Reading a nanobody interface on a hemoglobin-like flavoprotein, one variant at a time

The surface covered by the binder is a shallow, mostly greasy patch on a helical protein. Methionine, leucine, valine and phenylalanine side chains make up its floor, while glutamines, an aspartate, a lysine and two arginines offer polar contacts around them. The target is a hemoglobin-like flavoprotein from Roseobacteraceae, and the binder is a nanobody, a single antibody domain that makes contact mainly through three loops, CDR1, CDR2 and CDR3. Computation alone decides here whether a change strengthens, weakens or keeps binding, and the structures too are models, not measurements. Residues are numbered sequentially along each chain.

Target sequence: MPPEQITIVQKSFQKVFLQKAEIANAFYEHLFASMPSARGMFQNDMQQQKEMFATMLVMTVRLLNRQDELAEVAKRLVLVHGRFGVTKDQFLLAGDAVVRALRDVLAEEFTPEVDAAWQQATQELVSRVAVMLPD
Starting nanobody sequence: QVQLQESGGGLVQAGGSLRLSCAASGSSLSNKLVGWYRQAPGKQRELVAVIHLSMIKYADSVKGRFTISRDNAKNTVYLQMDSLRPEDTAVYYCNAVDLIDEEYEYWGQGTQVTVSS

In the modelled starting complex, CDR2 does much of the work. His52 packs on the target's Val80 and Phe84, Leu53 on Gln49 and Met52, and Met55 on Phe42, Gln49 and Phe84. Ser54 hydrogen-bonds with the loop around Gln43 and Asp45. From CDR1, Leu33 packs on Arg83 and Phe84; from CDR3, Leu99 packs on Leu79 and Val80, and its backbone hydrogen-bonds to Arg76. This design is the first incumbent, and each variant is compared with the incumbent of its moment.

The first variant carries two changes, L33T in CDR1 and L99M in CDR3. It ranks worse, so the incumbent stays. Leu33 had packed on the target's Arg83 and Phe84, and Thr33 only grazes them. Met99 keeps the backbone hydrogen bond to Arg76 and spreads over Met56 and Leu77 as well as Val80. The likelier weakness is the smaller, more polar Thr33 on a greasy surface, though the pair was tried together.

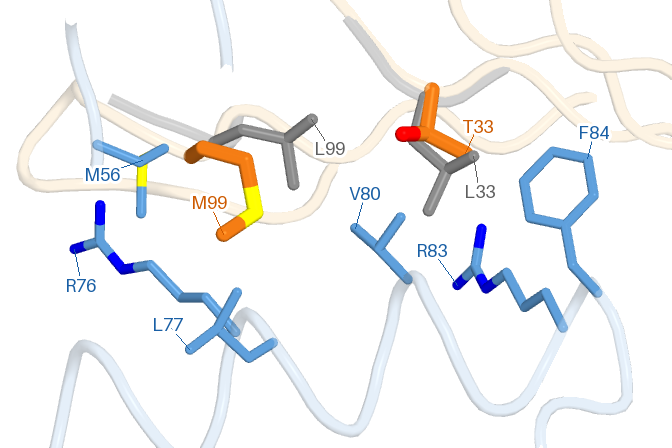
L33T and L99M with the old binder laid onto the new pose (old side chains gray, new ones orange, target blue), showing target Met56, Arg76, Leu77, Val80, Arg83 and Phe84. These views use one predicted model apiece and draw its polar contacts as dashes; the text follows the consensus of the predictions, so the two can differ.

The next variant places two threonines in CDR2, H52T and S54T. It ranks far lower, and the incumbent is kept. His52 had packed on the target's Val80 and Phe84, while Ser54 had bonded with Gln43, Asp45 and Gln49. With both threonines the model gives no placement it trusts, so there are no new contacts to read. One plausible factor is that threonine lacks the aromatic ring of His52.

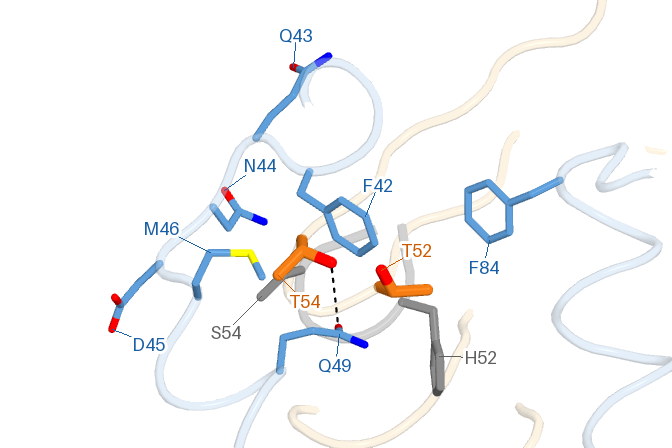
H52T and S54T, with target Phe42, Gln43, Asn44, Asp45, Met46, Gln49 and Phe84.

E103L is a single change in CDR3, replacing a charged side chain with a greasy one. This variant ranks better and becomes the incumbent. Glu103 had no steady contact with the target, whereas Leu103 packs on Arg76. Nearby, the binder's Asn95 gains a hydrogen bond to Arg83 and Ile100 packs on Met52, while Leu99 gives up its packing on Leu79. The gain probably comes from turning an idle side chain into a packing one.

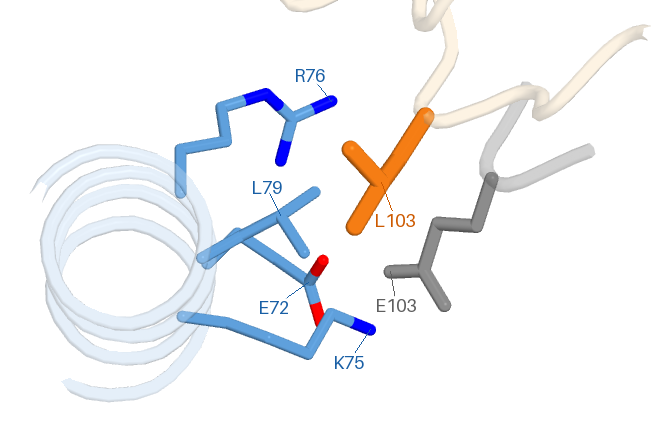
E103L, with target Glu72, Lys75, Arg76 and Leu79.

M55Y in CDR2 and N95W in CDR3 both bring in large aromatic rings. The variant ranks much worse and is dropped. Met55 had packed on the target's Phe42, Gln49 and Phe84, and Asn95 had hydrogen-bonded to Arg83. No trustworthy pose replaces these contacts. Two bulky rings may be more than the space allows, but the pair does not show which one matters.

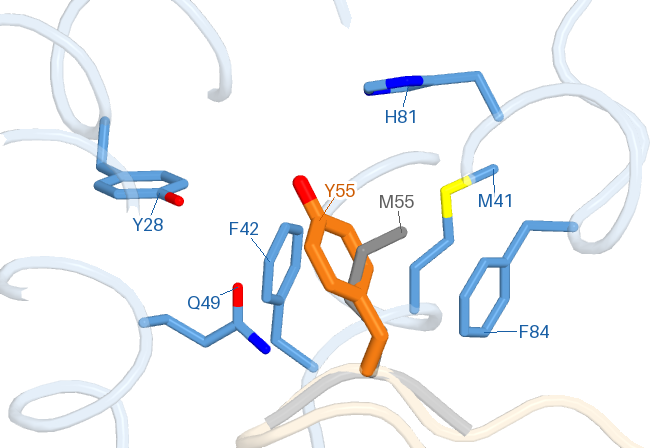
M55Y, with target Tyr28, Met41, Phe42, Gln49, His81 and Phe84.

Two prolines come next, L53P in CDR2 and L99P in CDR3. Far lower is where this variant ranks, and the incumbent remains. Leu53 had packed on the target's Gln49 and Met52, and Leu99 had packed on Val80 while its backbone bonded to Arg76. The prediction for the prolines is too uncertain to interpret. Proline has no backbone N-H and is rigid, which could disturb either loop.

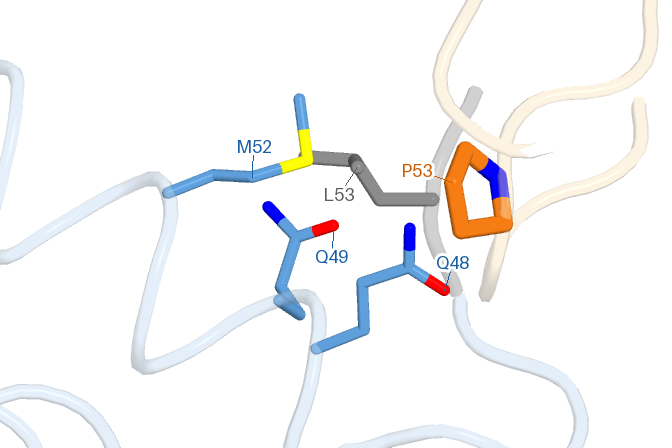
L53P, with target Gln48, Gln49 and Met52.

L33V trims a side chain in CDR1, and E102P puts a proline in CDR3. Together they rank far worse, so neither is carried forward. Leu33 had packed on the target's Val80, Arg83 and Phe84; Val33 holds only Val80. Residue 102 touches Arg76 lightly both before and after. The shorter valine probably fills the surface less well, although a rigid proline could also contribute.

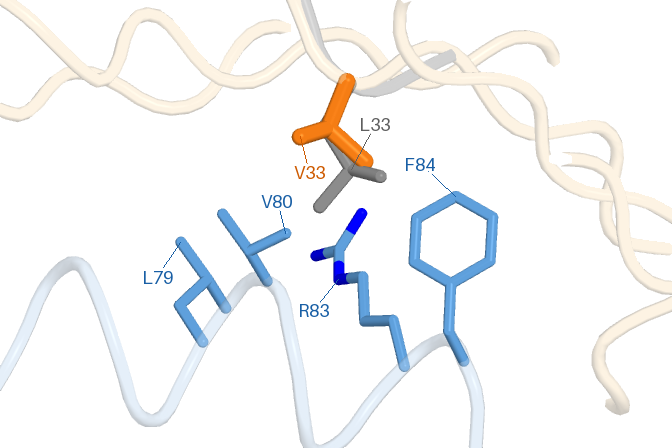
L33V, with target Leu79, Val80, Arg83 and Phe84.

The following variant joins M55H in CDR2 with I100E in CDR3. It ranks much lower, leaving the incumbent in place. Met55 had packed on the target's Phe42, Gln49 and Phe84, and Ile100 on Met52. The new side chains have no reliable modelled position. Both changes put polar groups where greasy ones had packed, a poor match for phenylalanine and methionine.

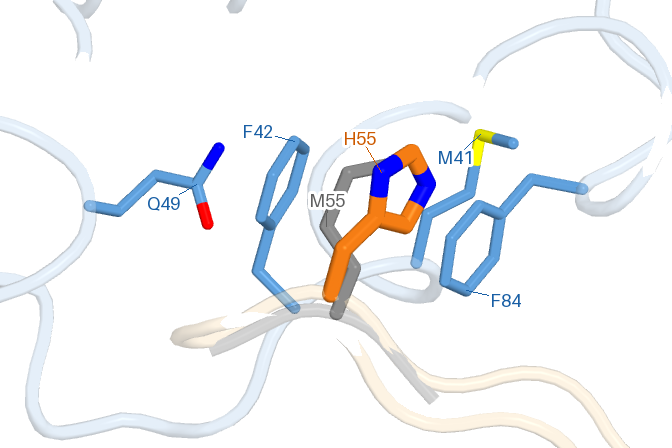
M55H, with target Met41, Phe42, Gln49 and Phe84.

L33M in CDR1 is paired with S54N in CDR2. The variant ranks far worse and is set aside. Met33 keeps every target contact of Leu33 and adds Leu79, so packing there offers no explanation. Asn54 still bonds with Gln43 and Asp45 and now packs on Phe42, but Ser54's contacts with Gln49 are gone. That loss may matter, yet it hardly accounts for so large a drop.

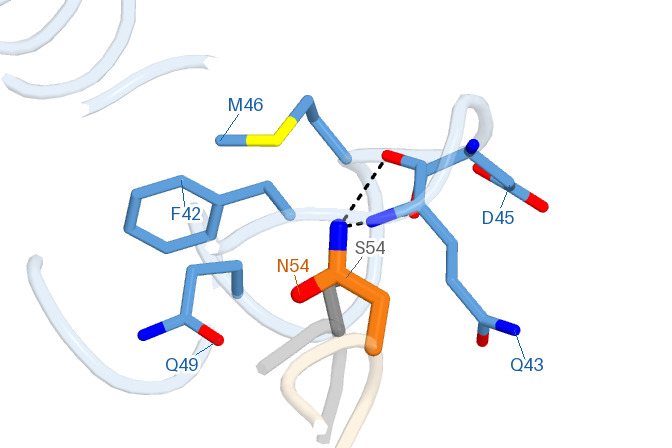
S54N, with target Phe42, Gln43, Asp45, Met46 and Gln49.

I51M and M55L exchange greasy side chains for other greasy ones within CDR2. This variant, too, ranks far lower, and the incumbent holds. Residue 51 has only slight contact with the target in either form. Leu55 keeps Phe42 and Phe84, gains Met41 and loses Gln49. These modest shifts do not explain the result.

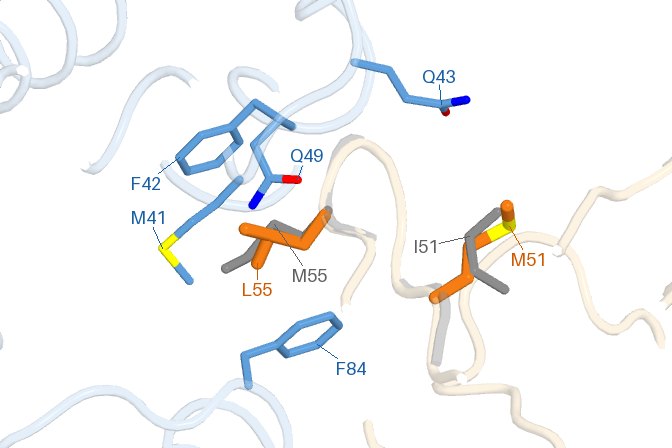
I51M and M55L, with target Met41, Phe42, Gln43, Gln49 and Phe84.

S30Y enlarges a CDR1 residue at the edge of the interface, and L99Q makes a CDR3 residue polar. The variant ranks worse; the incumbent is unchanged. Tyr30 packs on the target's Gln48, which Ser30 had hardly reached. Gln99 retains both the packing on Val80 and the backbone bond to Arg76. On paper nothing is lost, so the contacts leave the result open; a polar side chain against Val80 is one possible cost.

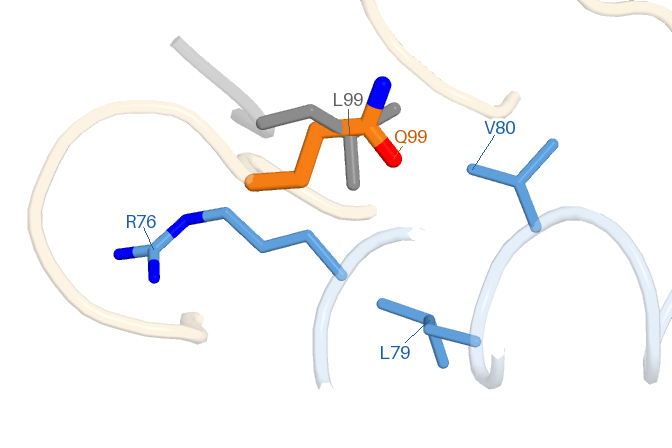
L99Q, with target Arg76, Leu79 and Val80.

In CDR2, H52F supplies a greasy ring while M55A cuts a long side chain to a short one. The variant ranks better, and both changes join E103L in the new incumbent. Phe52 keeps His52's packing on the target's Val80 and Phe84 and adds Met52. Ala55 still packs on Phe42 and Phe84 but releases Gln49. The wider greasy contact of Phe52 is a reasonable explanation, though the pair cannot separate the two effects.

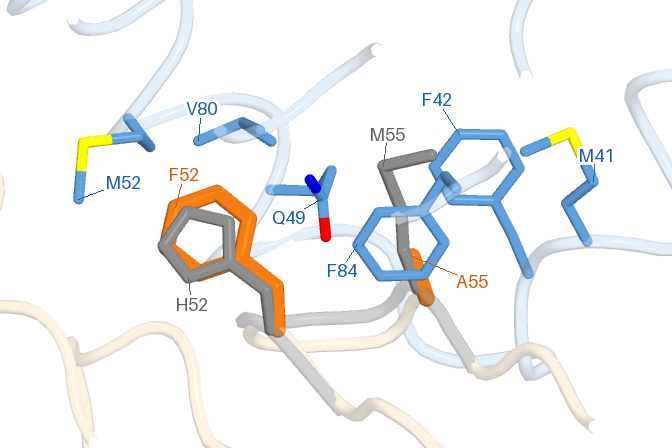
H52F and M55A, with target Met41, Phe42, Gln49, Met52, Val80 and Phe84.

I100L and D101K are neighbours in CDR3, one a subtle reshaping and the other a reversal of charge. They rank higher together, and the incumbent now includes both. Leu100 packs on the target's Met52 just as Ile100 did. Asp101 had only skimmed Arg76, while Lys101 hydrogen-bonds to it through its backbone. That added bond may help, but it does not involve the lysine's charged group, and the credit remains shared.

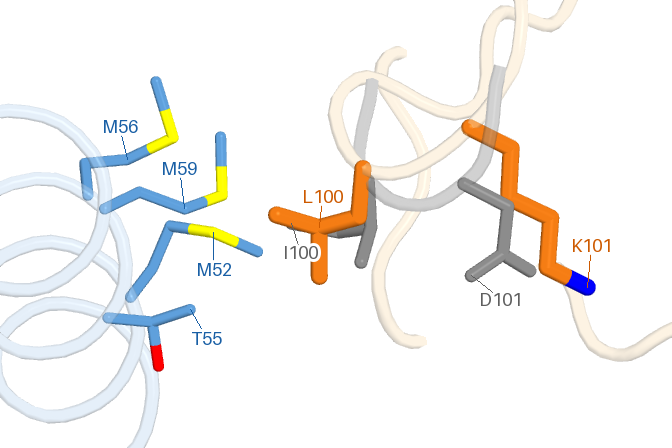
I100L and D101K, with target Met52, Thr55, Met56 and Met59.

V97R stands alone, placing a positive charge in CDR3. It ranks far worse, and the incumbent survives. Val97 had packed on the target's Leu79, and Arg97 still does, but it also lies close to Arg83, which carries the same charge. Repulsion between the two is a likely reason.

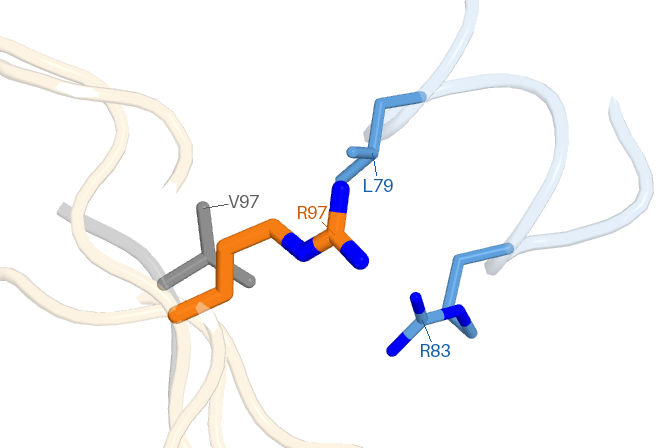
V97R, with target Leu79 and Arg83.

L53P returns in CDR2, now beside S54A. The variant ranks lower, so the incumbent is retained. Pro53 keeps the target's Gln48 and Gln49 but loses Met52. Ala54 cannot make Ser54's side-chain hydrogen bond to Gln49, though it packs on Phe42, Met46 and Gln49 and keeps its backbone bonds. Losing greasy contact and a polar partner fits the result, with the blame undivided.

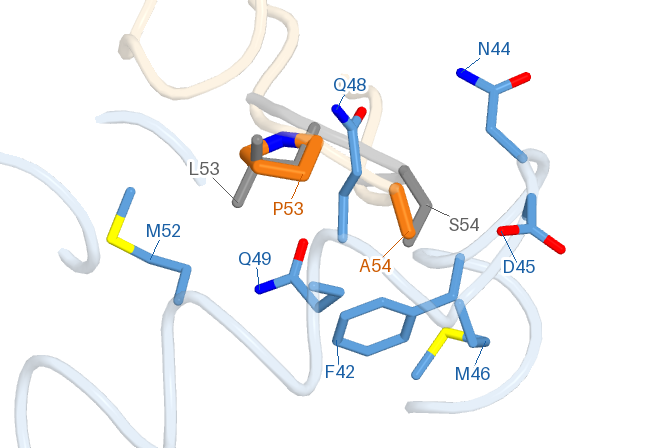
L53P and S54A, with target Phe42, Asn44, Asp45, Met46, Gln48, Gln49 and Met52.

F52H restores the original histidine in CDR2, and K101E puts a negative charge in CDR3. The variant ranks much worse and goes no further. His52 holds the target's Val80 and Phe84 but loses Met52. Glu101 makes the same backbone bond to Arg76 as Lys101, so that contact does not tell them apart. The smaller, more polar ring at 52 is a plausible part of the cause.

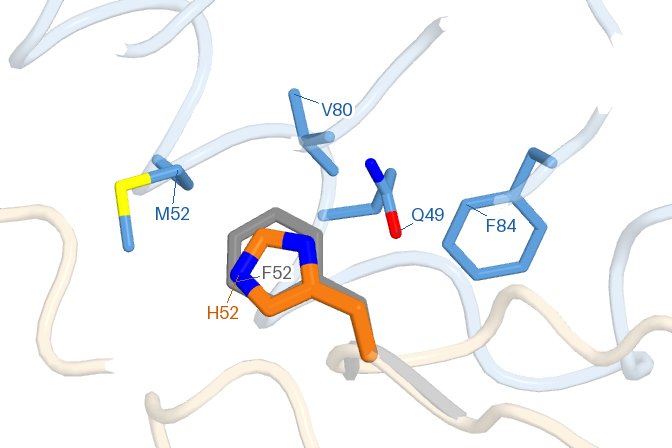
F52H, with target Gln49, Met52, Val80 and Phe84.

F52R and A55V alter the same CDR2 patch, adding charge at one position and bulk at the other. The variant ranks far lower, and the incumbent stands. Phe52 had packed on the target's Met52, Val80 and Phe84, and Ala55 on Phe42 and Phe84. No dependable pose shows what replaces them. A charged arginine is poorly suited to that greasy surface.

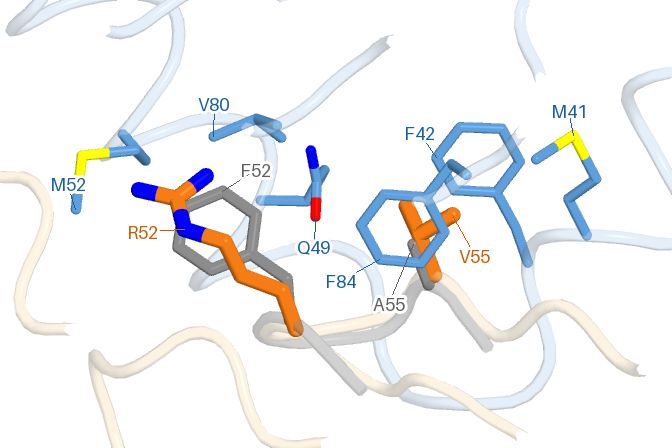
F52R and A55V, with target Met41, Phe42, Gln49, Met52, Val80 and Phe84.

F52G removes a side chain from CDR2, and N95M replaces a polar one in CDR3. The variant ranks far worse and is not adopted. Gly52 merely brushes the target's Phe84, where Phe52 had packed on three residues. Met95 packs on Arg83 but loses Asn95's hydrogen bond to it. The missing ring and the missing polar contact could each contribute.

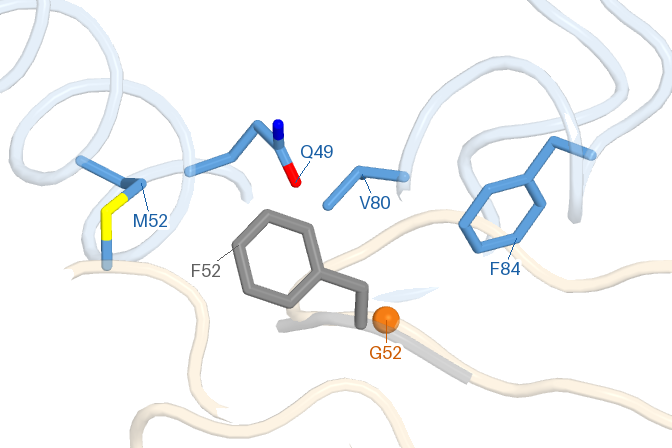
F52G, with target Gln49, Met52, Val80 and Phe84.

The overall best is therefore the incumbent carrying H52F, M55A, I100L, D101K and E103L, and it ranks far better than the starting design.

Final nanobody sequence: QVQLQESGGGLVQAGGSLRLSCAASGSSLSNKLVGWYRQAPGKQRELVAVIFLSAIKYADSVKGRFTISRDNAKNTVYLQMDSLRPEDTAVYYCNAVDLLKELYEYWGQGTQVTVSS

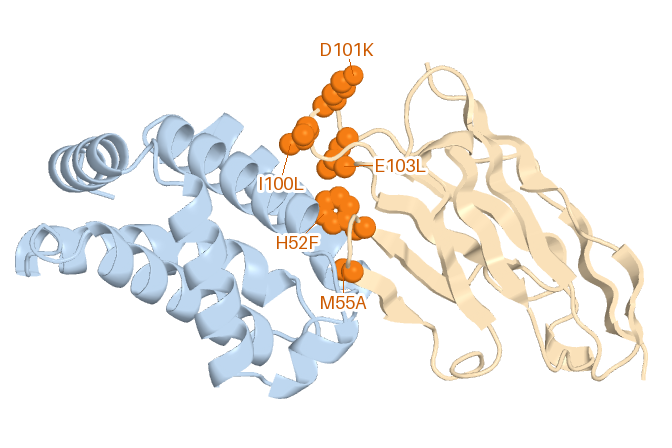
The whole final complex, target pale blue and binder pale orange, with the side chains that differ from the start as orange spheres.

What does this target want from a binder? The predictions favor a broad greasy contact with polar groups placed at particular points. At position 52, they favor phenylalanine over Met52, Val80 and Phe84; variants with threonine, histidine, arginine or glycine there all rank lower, though each has a second change. Position 55 faces Phe42 and Phe84, and alanine is the choice that advances, alongside H52F. Leucine suits positions 33, 53 and 99, where every replacement tried ranks worse, always in a pair.

Position 103 gives the cleanest positive lesson: alone, leucine in place of glutamate ranks better, and in the final model it packs on Lys75, Arg76 and Leu79. Position 97 gives the cleanest warning: keep the small, greasy valine and avoid positive charge beside Arg83. That arginine is better met by polar or acidic groups, as the final model shows with hydrogen bonds from Tyr37 and Asn95 and a salt bridge from Glu105. Serine at 54 is also worth keeping for its bonds with Gln43 and Gln49, since threonine, asparagine and alanine all appear in lower-ranking variants. Leucine at 100 and lysine at 101 advance only as a pair, so their separate value remains open.